The target was bS20, a bacterial protein of the small ribosomal subunit. The binding site lay on its helices, where a hydrophobic patch of methionine, valine and tyrosine side chains was bordered by polar and charged groups.

Target sequence: MANTKQAKKRVRQAEKHRQHNASMRSMLRTYIKKVAAAITTGDQQVALSALREATPVIDSMVNKKIIHRNKAARHKSRLTAHIKKMGEQSSAAASK

The binder was a 112-residue nanobody (VHH), which started as: EVQLVESGGGLVQAGGSLRLSCVASGIISRFVFIAWYRQPPGNERDWVATIAGSVAVYADSVKGRFTVSRDNAKNTLYLQMNSLEPEDTATYYCWDDDNDIWGQGTLVTVSS

Folding the sequences together gives this model.
């Protein structure tokens, strides 16, 4: 094959997709860290707000096939359960 | 229909700063992934930064120098460029990732 235009186009397209996917994964990590940081403040409403902001981003990553839906569901479930426990722990502390 | 229009480009000396704007016509969710790309003369478009919600991520070549922000009330994305270098010379585009819509571009020229 003497003409390599298609091969050069594929290399540039693959590199563009790699950079785009790397930016999306970095975005996901940043949103997960924001929710985790909000949980460590001990303020349930701050943590709920952070999760509400992260949720549509995580869902978009599944739609873009950046992460598997099972992984996304596990992230959301774990964060939700942790935030729910914050409310139960706060209530219990107040009653003591 | 969503359209994106970049502005704020111009000629600036090395070490200088410039702020670009990207205005969206139409309704865009604040969680839409919008990116800045740049195309140096005679080269392909390179990724610069992406924002979704209140979070932005940057290419290594611009980290610490460029900042993306969004004003949802004005449907406007900003790119603050500091410590500009001649290699930052390019046409800068904003891109709506979800709809695959590009703006027309704004030229930034950094002279030494």
């Amino acid at each position: 094959m003497a003409n390599t235009k298609q091969a050069k186009k594929r290399v540039r397209q693959a590199e563009k997709h790699r950079q785009h996917n790397a930016s999306m994964r970095s975005m996901l990590r940043t949103y997960i860290k924001k929710v985790a940081a909000a949980i460590t403040t001990g303020d349930q409403q701050v943590a709920l707000s952070a999760l509400r902001e992260a949720t549509p981003v995580i869902d978009s990553m599944v739609n873009k096939k950046i992460i598997h839906r099972n992984k996304a569901a596990r992230h959301k479930s774990r964060l939700t359960a942790h935030i729910k426990k914050m409310g139960e722990q706060s209530s219990a502390a107040a009653s003591k | 229909e969503v359209q994106l229009v970049e502005s704020g480009g111009g000629l600036v000396q090395a070490g200088g700063s410039l702020r670009l704007s990207c205005v969206a016509s139409g309704i865009i969710s604040r969680f839409v992934f919008i990116a800045w790309y740049r195309q140096p003369p005679g080269n392909e478009r390179d990724w610069v930064a992406t924002i979704a919600g209140s979070v932005a991520v940057y290419a290594d070549s611009v980290k610490g120098r460029f900042t993306v922000s969004r004003d949802n009330a004005k449907n406007t994305l900003y790119l603050q460029m500091n410590s500009l270098e001649p290699e930052d010379t390019a046409t800068y585009y904003c891109w709506d990732d979800d709809n695959d819509i590009w703006g027309q571009g704004t030229l930034v020229t950094v002279s030494s």

All structures and outcomes here were computed rather than measured, with each mutation's effect inferred from how a structure prediction rated the interface. Numbering is sequential along each chain and follows no antibody scheme. Mutations always refer to the binder, and the starting design served as the first lead.

## Round 1: V57F+D98L

Combining V57F in CDR2 with D98L in CDR3 sent computed binding sharply down. Binder V57 had rested against target S23 and M27, while binder D98 formed a salt bridge with target K64. The variant could not be placed reliably on the target, so its new contacts were unknown. A phenyl ring may have been too bulky for the valine's space, and leucine cannot pair with a lysine's charge, but the two effects could not be separated.

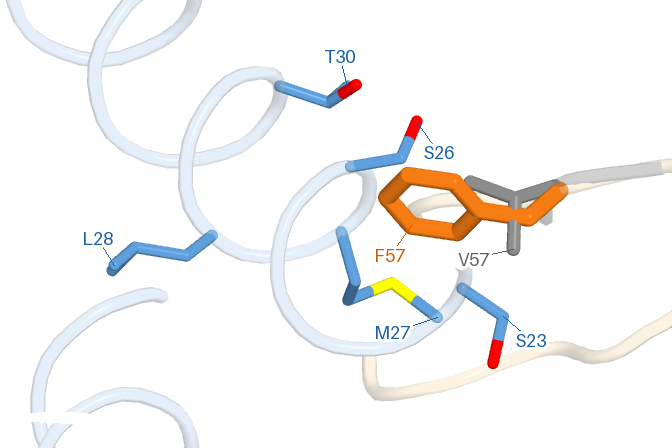
V57F overlaid on the earlier pose, with the old side chain in gray, the new one in orange, and target S23, S26, M27, L28 and T30 in blue. Each close-up shows one of several predicted models, with close polar atoms joined by dashes; some don't hold up in repeat predictions, and the text doesn't count them.

## Round 2: V55M

With V55M in CDR2, the modelled interface deteriorated badly. The valine had sat against target M27, T30 and Y31, and no dependable binding arrangement emerged for the methionine variant. Methionine is also hydrophobic, but it is longer and more flexible, and the loop as it sat in this design may have been unable to accommodate it.

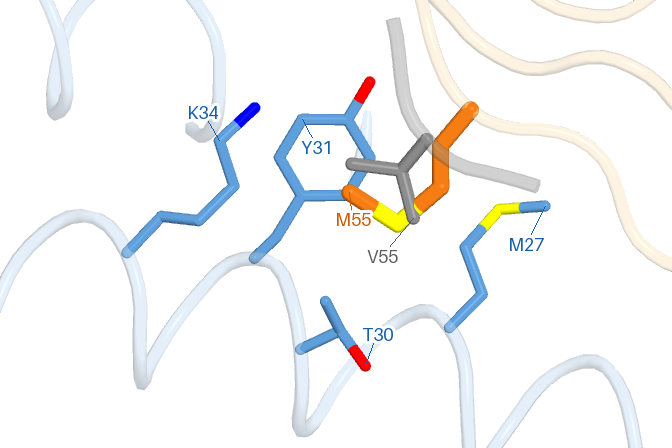
V55M beside target M27, T30, Y31 and K34.

## Round 3: A52L+D98T

A52L in CDR2 and D98T in CDR3 together lowered computed binding by a wide margin. Binder A52 had touched target M27 and made a backbone hydrogen bond to target Y31. Leucine could have crowded that close approach, while threonine removed the charge that binder D98 offered target K64. The variant's placement was uncertain, and either mutation could have been responsible.

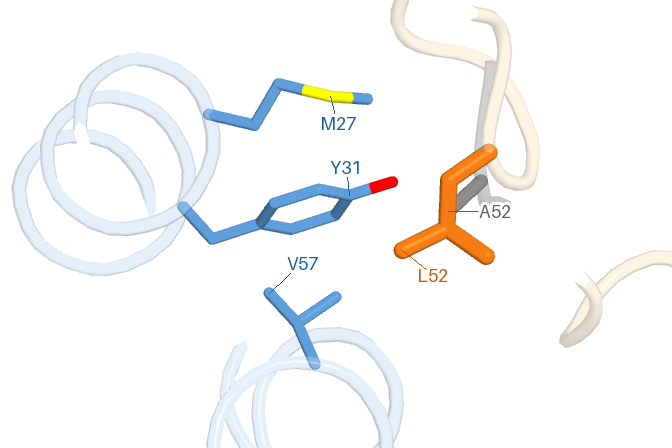
A52L with target M27, Y31 and V57.

## Round 4: F31K

Computed binding was essentially unchanged by F31K in CDR1, and the mutation was not kept. The phenylalanine had leaned on target E53 and P56, whereas the lysine made no persistent contact. The ring therefore seemed to contribute little. Putting a positive charge at a position near target E53 was also not enough to produce a salt bridge.

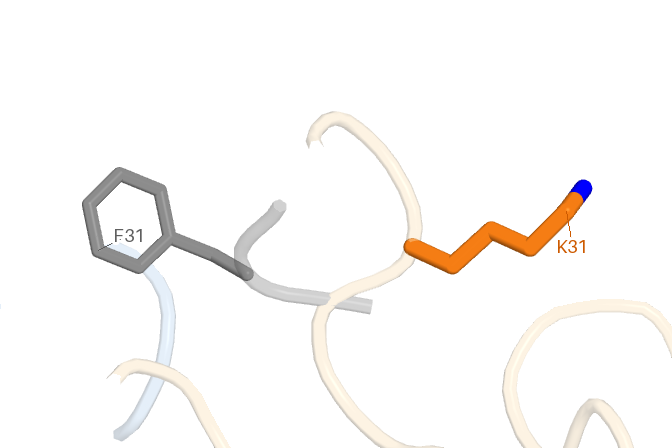
F31K with the old binder overlaid on the new pose and no target residue close enough to draw.

## Round 5: T50A

The modelled interface deteriorated greatly after T50A in CDR2. Binder T50 had only grazed target M27, yet the alanine variant had no well-defined position on the target. That light contact did not explain so large a loss. Threonine's hydroxyl or branched shape may have helped support the binder's own surface.

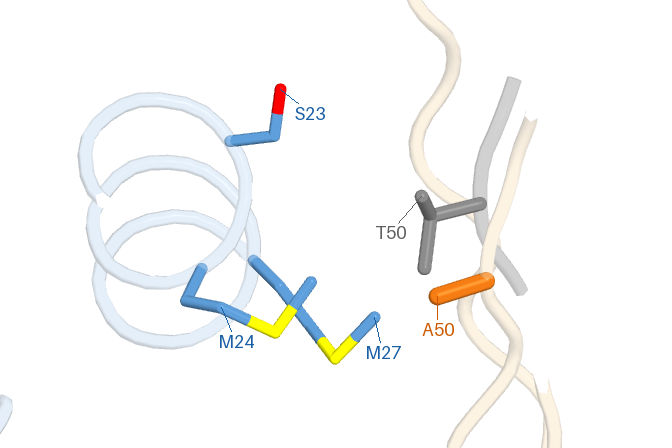
T50A near target S23, M24 and M27.

## Round 6: S29R

S29R in CDR1 brought computed binding down. The serine had made no lasting contact with the target, and with arginine the predicted complex became uncertain. The contacts offered no explanation, although an indirect effect on the loop was possible.

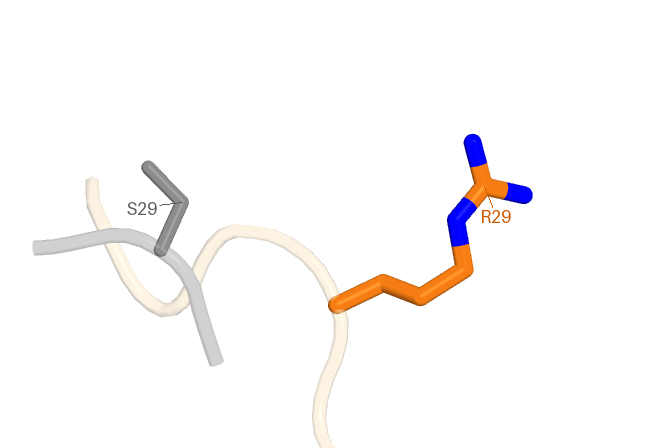
S29R overlaid on the earlier pose, with no target residue near enough to show.

## Round 7: F33I+A52N

When F33I in CDR1 was paired with A52N in CDR2, the modelled interface deteriorated. Binder F33 had occupied the middle of the hydrophobic patch, touching target M24, M27, V57, S60, M61 and K64. No trustworthy contacts could be read from the variant. Isoleucine probably covered less of that surface, and asparagine would have put a larger, polar group beside target M27, but neither was tried alone.

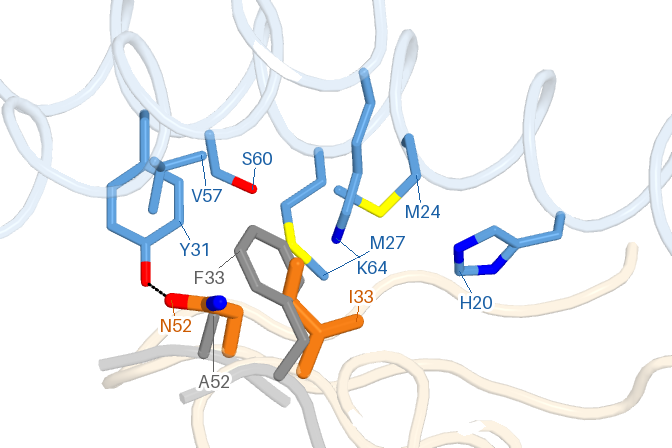
F33I+A52N among target H20, M24, M27, Y31, V57, S60 and K64.

## Round 8: I51L+D97R

Computed binding fell steeply with I51L in CDR2 plus D97R in CDR3. Binder I51 had made only glancing contact with target M27, while binder D97 formed a salt bridge with target K64. The charge reversal was the likelier culprit, since it would turn attraction into repulsion. However, the variant could not be positioned with confidence, and a structural effect of I51L remained possible.

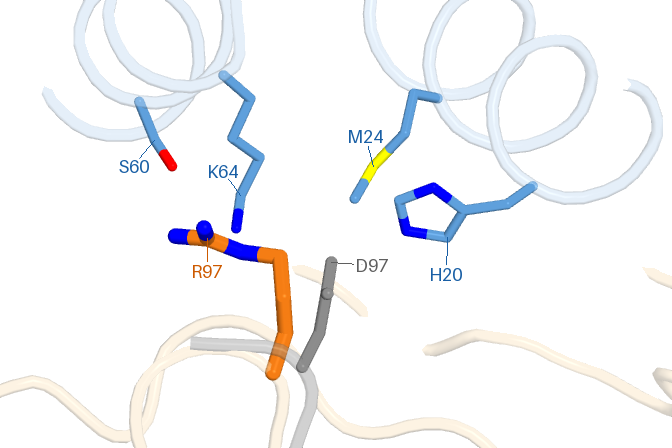
D97R overlaid on the earlier pose, near target H20, M24, S60 and K64.

## Round 9: F33Y

The conservative CDR1 mutation F33Y made the modelled interface deteriorate. The phenylalanine's broad contact, which included target M24, M27 and M61, gave way to an uncertain placement. Tyrosine adds only a hydroxyl, but burying that group without a hydrogen-bond partner is costly, which may be why it suited this patch poorly.

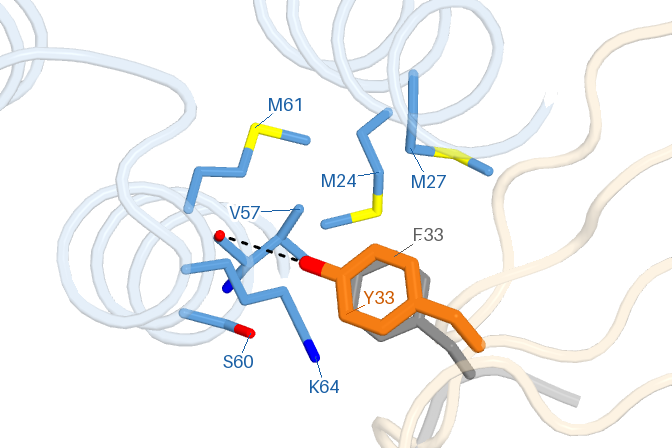
F33Y against target M24, M27, V57, S60, M61 and K64.

## Round 10: F33I+T50I

With F33I in CDR1 and T50I in CDR2, computed binding went down. The pair removed the aromatic ring from the hydrophobic patch and the hydroxyl from a residue just within reach of target M27. Neither isoleucine's contacts could be established. The loss could not be assigned to one position, but hydrophobicity alone seemed insufficient to replace the original pair.

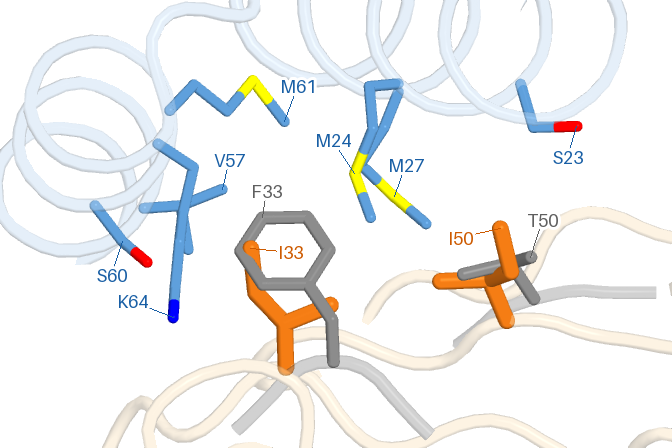
F33I+T50I with target S23, M24, M27, V57, S60, M61 and K64.

## Round 11: V55W

V55W in CDR2 caused a large drop in computed binding. A compact valine lying against target M27, T30 and Y31 became a rigid double ring, and the prediction no longer settled on a clear complex. Together with round 2, this suggested that the starting design had little tolerance for a larger side chain here.

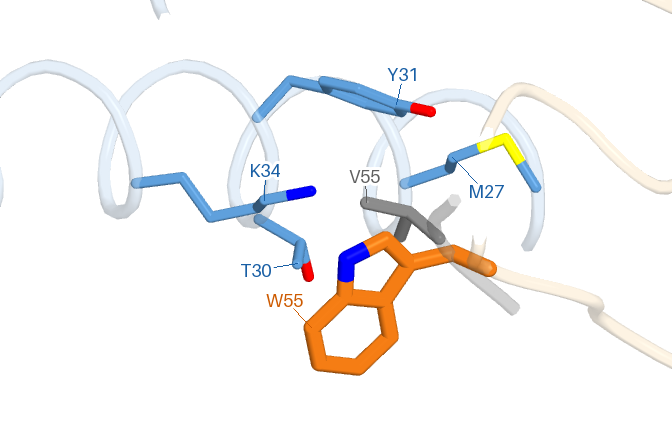
V55W next to target M27, T30, Y31 and K34.

## Round 12: A52V

After A52V in CDR2, the modelled interface deteriorated severely, leaving the starting design as the current lead. The alanine's contact with target M27 and backbone hydrogen bond to target Y31 had no reliable counterpart in the variant. Valine adds just two methyl groups, so space was probably tight. That reading also fitted the losses with leucine and asparagine, though both had come with other mutations.

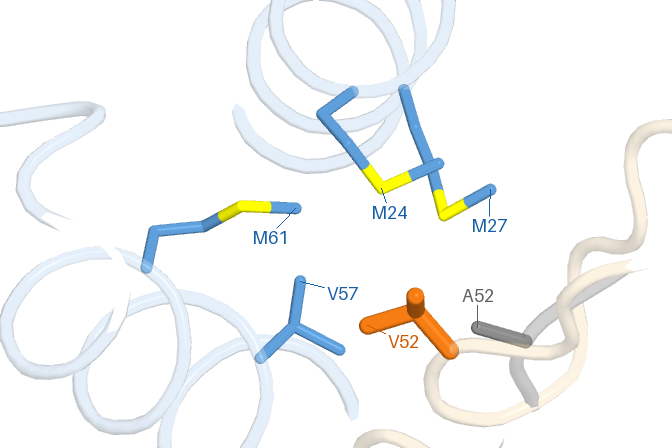
A52V near target M24, M27, V57 and M61.

## Round 13: S29R+G53R

S29R in CDR1 together with G53R in CDR2 sent computed binding sharply up, and this variant became the current lead. Binder G53 had only brushed target Y31 and E53. The arginine lay along target E53, P56 and V57 and formed a salt bridge with that glutamate, using both its hydrocarbon stem and its charged tip. Binder position 29 still had no persistent contact.

The surrounding interface shifted too. Binder V32 reached target S60, binder Y37 hydrogen-bonded to target H17, and binder T50 met target H20. Meanwhile, binder A52 and V55 lost touch with target M27, and binder S54 lost its hydrogen bond to target K34. Since S29R alone had been unfavorable, G53R was the more plausible driver, though it was never tried without R29.

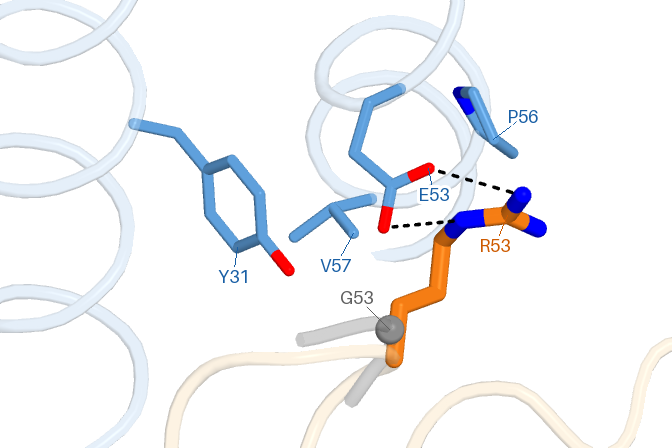
G53R with target Y31, E53, P56 and V57.

## Round 14: R53A

R53A in CDR2 drove computed binding far down, so the arginine stayed. Alanine still touched target E53 but lost the salt bridge and the contacts with target P56 and V57. Binder S54 gained a backbone hydrogen bond to target E53, while the bond from binder Y37 to target H17 disappeared. This single mutation showed that the current lead depended on R53 in the predictions, probably for both its reach and its charge.

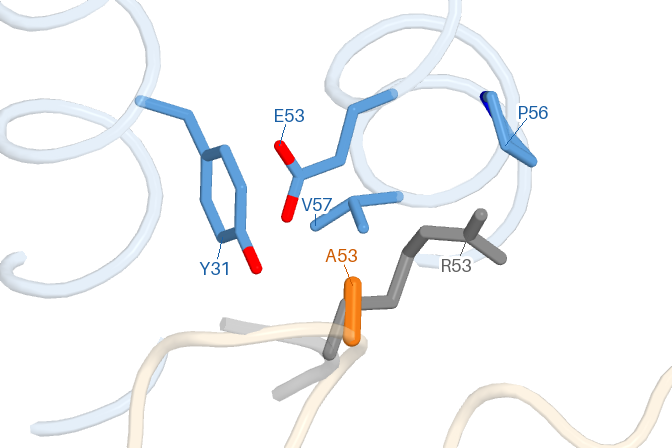
R53A beside target Y31, E53, P56 and V57.

## Round 15: V55M

Made on the current lead, V55M in CDR2 improved the modelled interface and was carried forward. The valine had been touching target T30, Y31 and K34. Methionine kept the first two and reached target M27 in place of K34. Binder V32 picked up target P56, and binder A52 traded target V57 for M27. Binder R53 shifted its packing from target E53 to Y31 while keeping the salt bridge.

The same mutation had been very unfavorable in round 2. A likely difference was that the rearrangement in round 13 had drawn binder position 55 away from target M27, leaving a gap that a longer side chain could span.

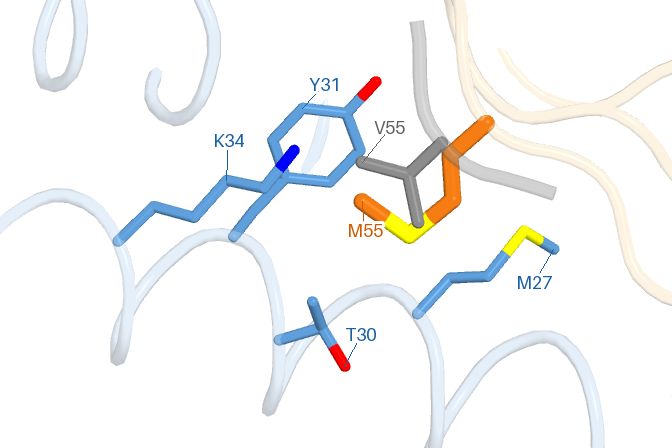
V55M against target M27, T30, Y31 and K34.

## Round 16: R29L+M55V

Pairing R29L in CDR1 with M55V in CDR2 made the modelled interface deteriorate sharply, and neither was kept. Like the arginine before it, binder L29 had no stable target contact. The restored valine touched target M27, T30, Y31 and K34 and made a backbone hydrogen bond to Y31, but binder V32 lost its contacts with target P56, V57 and S60.

Simply touching target M27 was evidently not enough. The loss was larger than the gain in round 15, so R29L may have contributed by changing how CDR1 sat, although no variant isolated it.

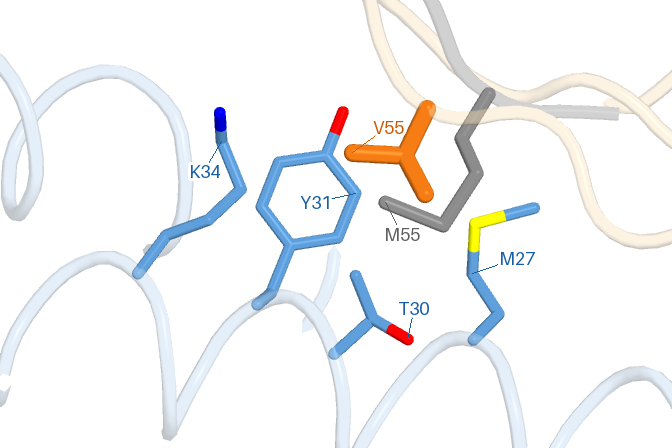
M55V with target M27, T30, Y31 and K34.

## Round 17: F33M+T50D

Computed binding dropped heavily with F33M in CDR1 plus T50D in CDR2, and the current lead stood. Binder F33 had still covered the hydrophobic patch. Binder T50 by then hydrogen-bonded to target H20 and S23 and rested against H20 and M27. The variant had no dependable placement. Losing the flat ring and putting a charge in a partly buried spot were both plausible causes.

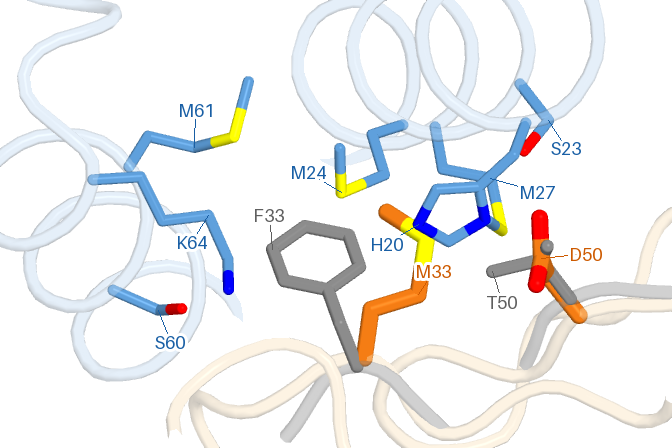
F33M+T50D overlaid on the earlier pose, with target H20, S23, M24, M27, S60, M61 and K64.

## The final design and what the predictions favored

The best design came from round 15 and carried S29R+G53R+V55M. Its computed binding was far above that of the starting design, and its interface was predicted with confidence.

Final sequence: EVQLVESGGGLVQAGGSLRLSCVASGIIRRFVFIAWYRQPPGNERDWVATIARSMAVYADSVKGRFTVSRDNAKNTLYLQMNSLEPEDTATYYCWDDDNDIWGQGTLVTVSS

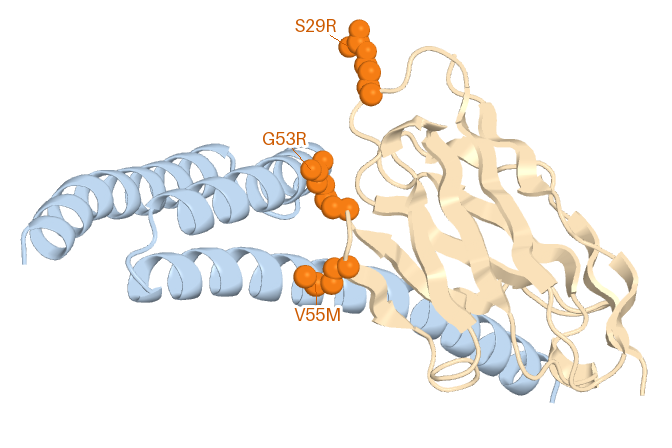
The whole final complex, with the target in pale blue, the binder in pale orange and the side chains that differ from the start as orange spheres.

The predictions favored a hydrophobic center built on binder F33, which covered target M24, M27, V57 and M61, with binder V32 alongside. In CDR2 they favored a small alanine at 52 and an arginine at 53 that lay across target Y31, P56 and V57 and paired with target E53. A flexible methionine at binder position 55 was preferred over valine only once S29R+G53R was present.

Around that center, binder T50 supplied hydrogen bonds to target H20 and S23, and binder W47, V57 and W95 added nonpolar contacts along the same stretch. The acidic binder residues D97 and D98 both paired with target K64. Every variant that removed either charge lowered computed binding, although each also carried another mutation. Binder F31 appeared replaceable in the starting design, and any role for binder R29 was apparently indirect.

The changes to avoid, going by these predictions, were replacing binder F33 or T50, enlarging A52, shortening R53 to alanine and giving up the CDR3 aspartates. Bulky aromatics were also disfavored at binder position 55 and possibly 57, though they were tried only in the starting design.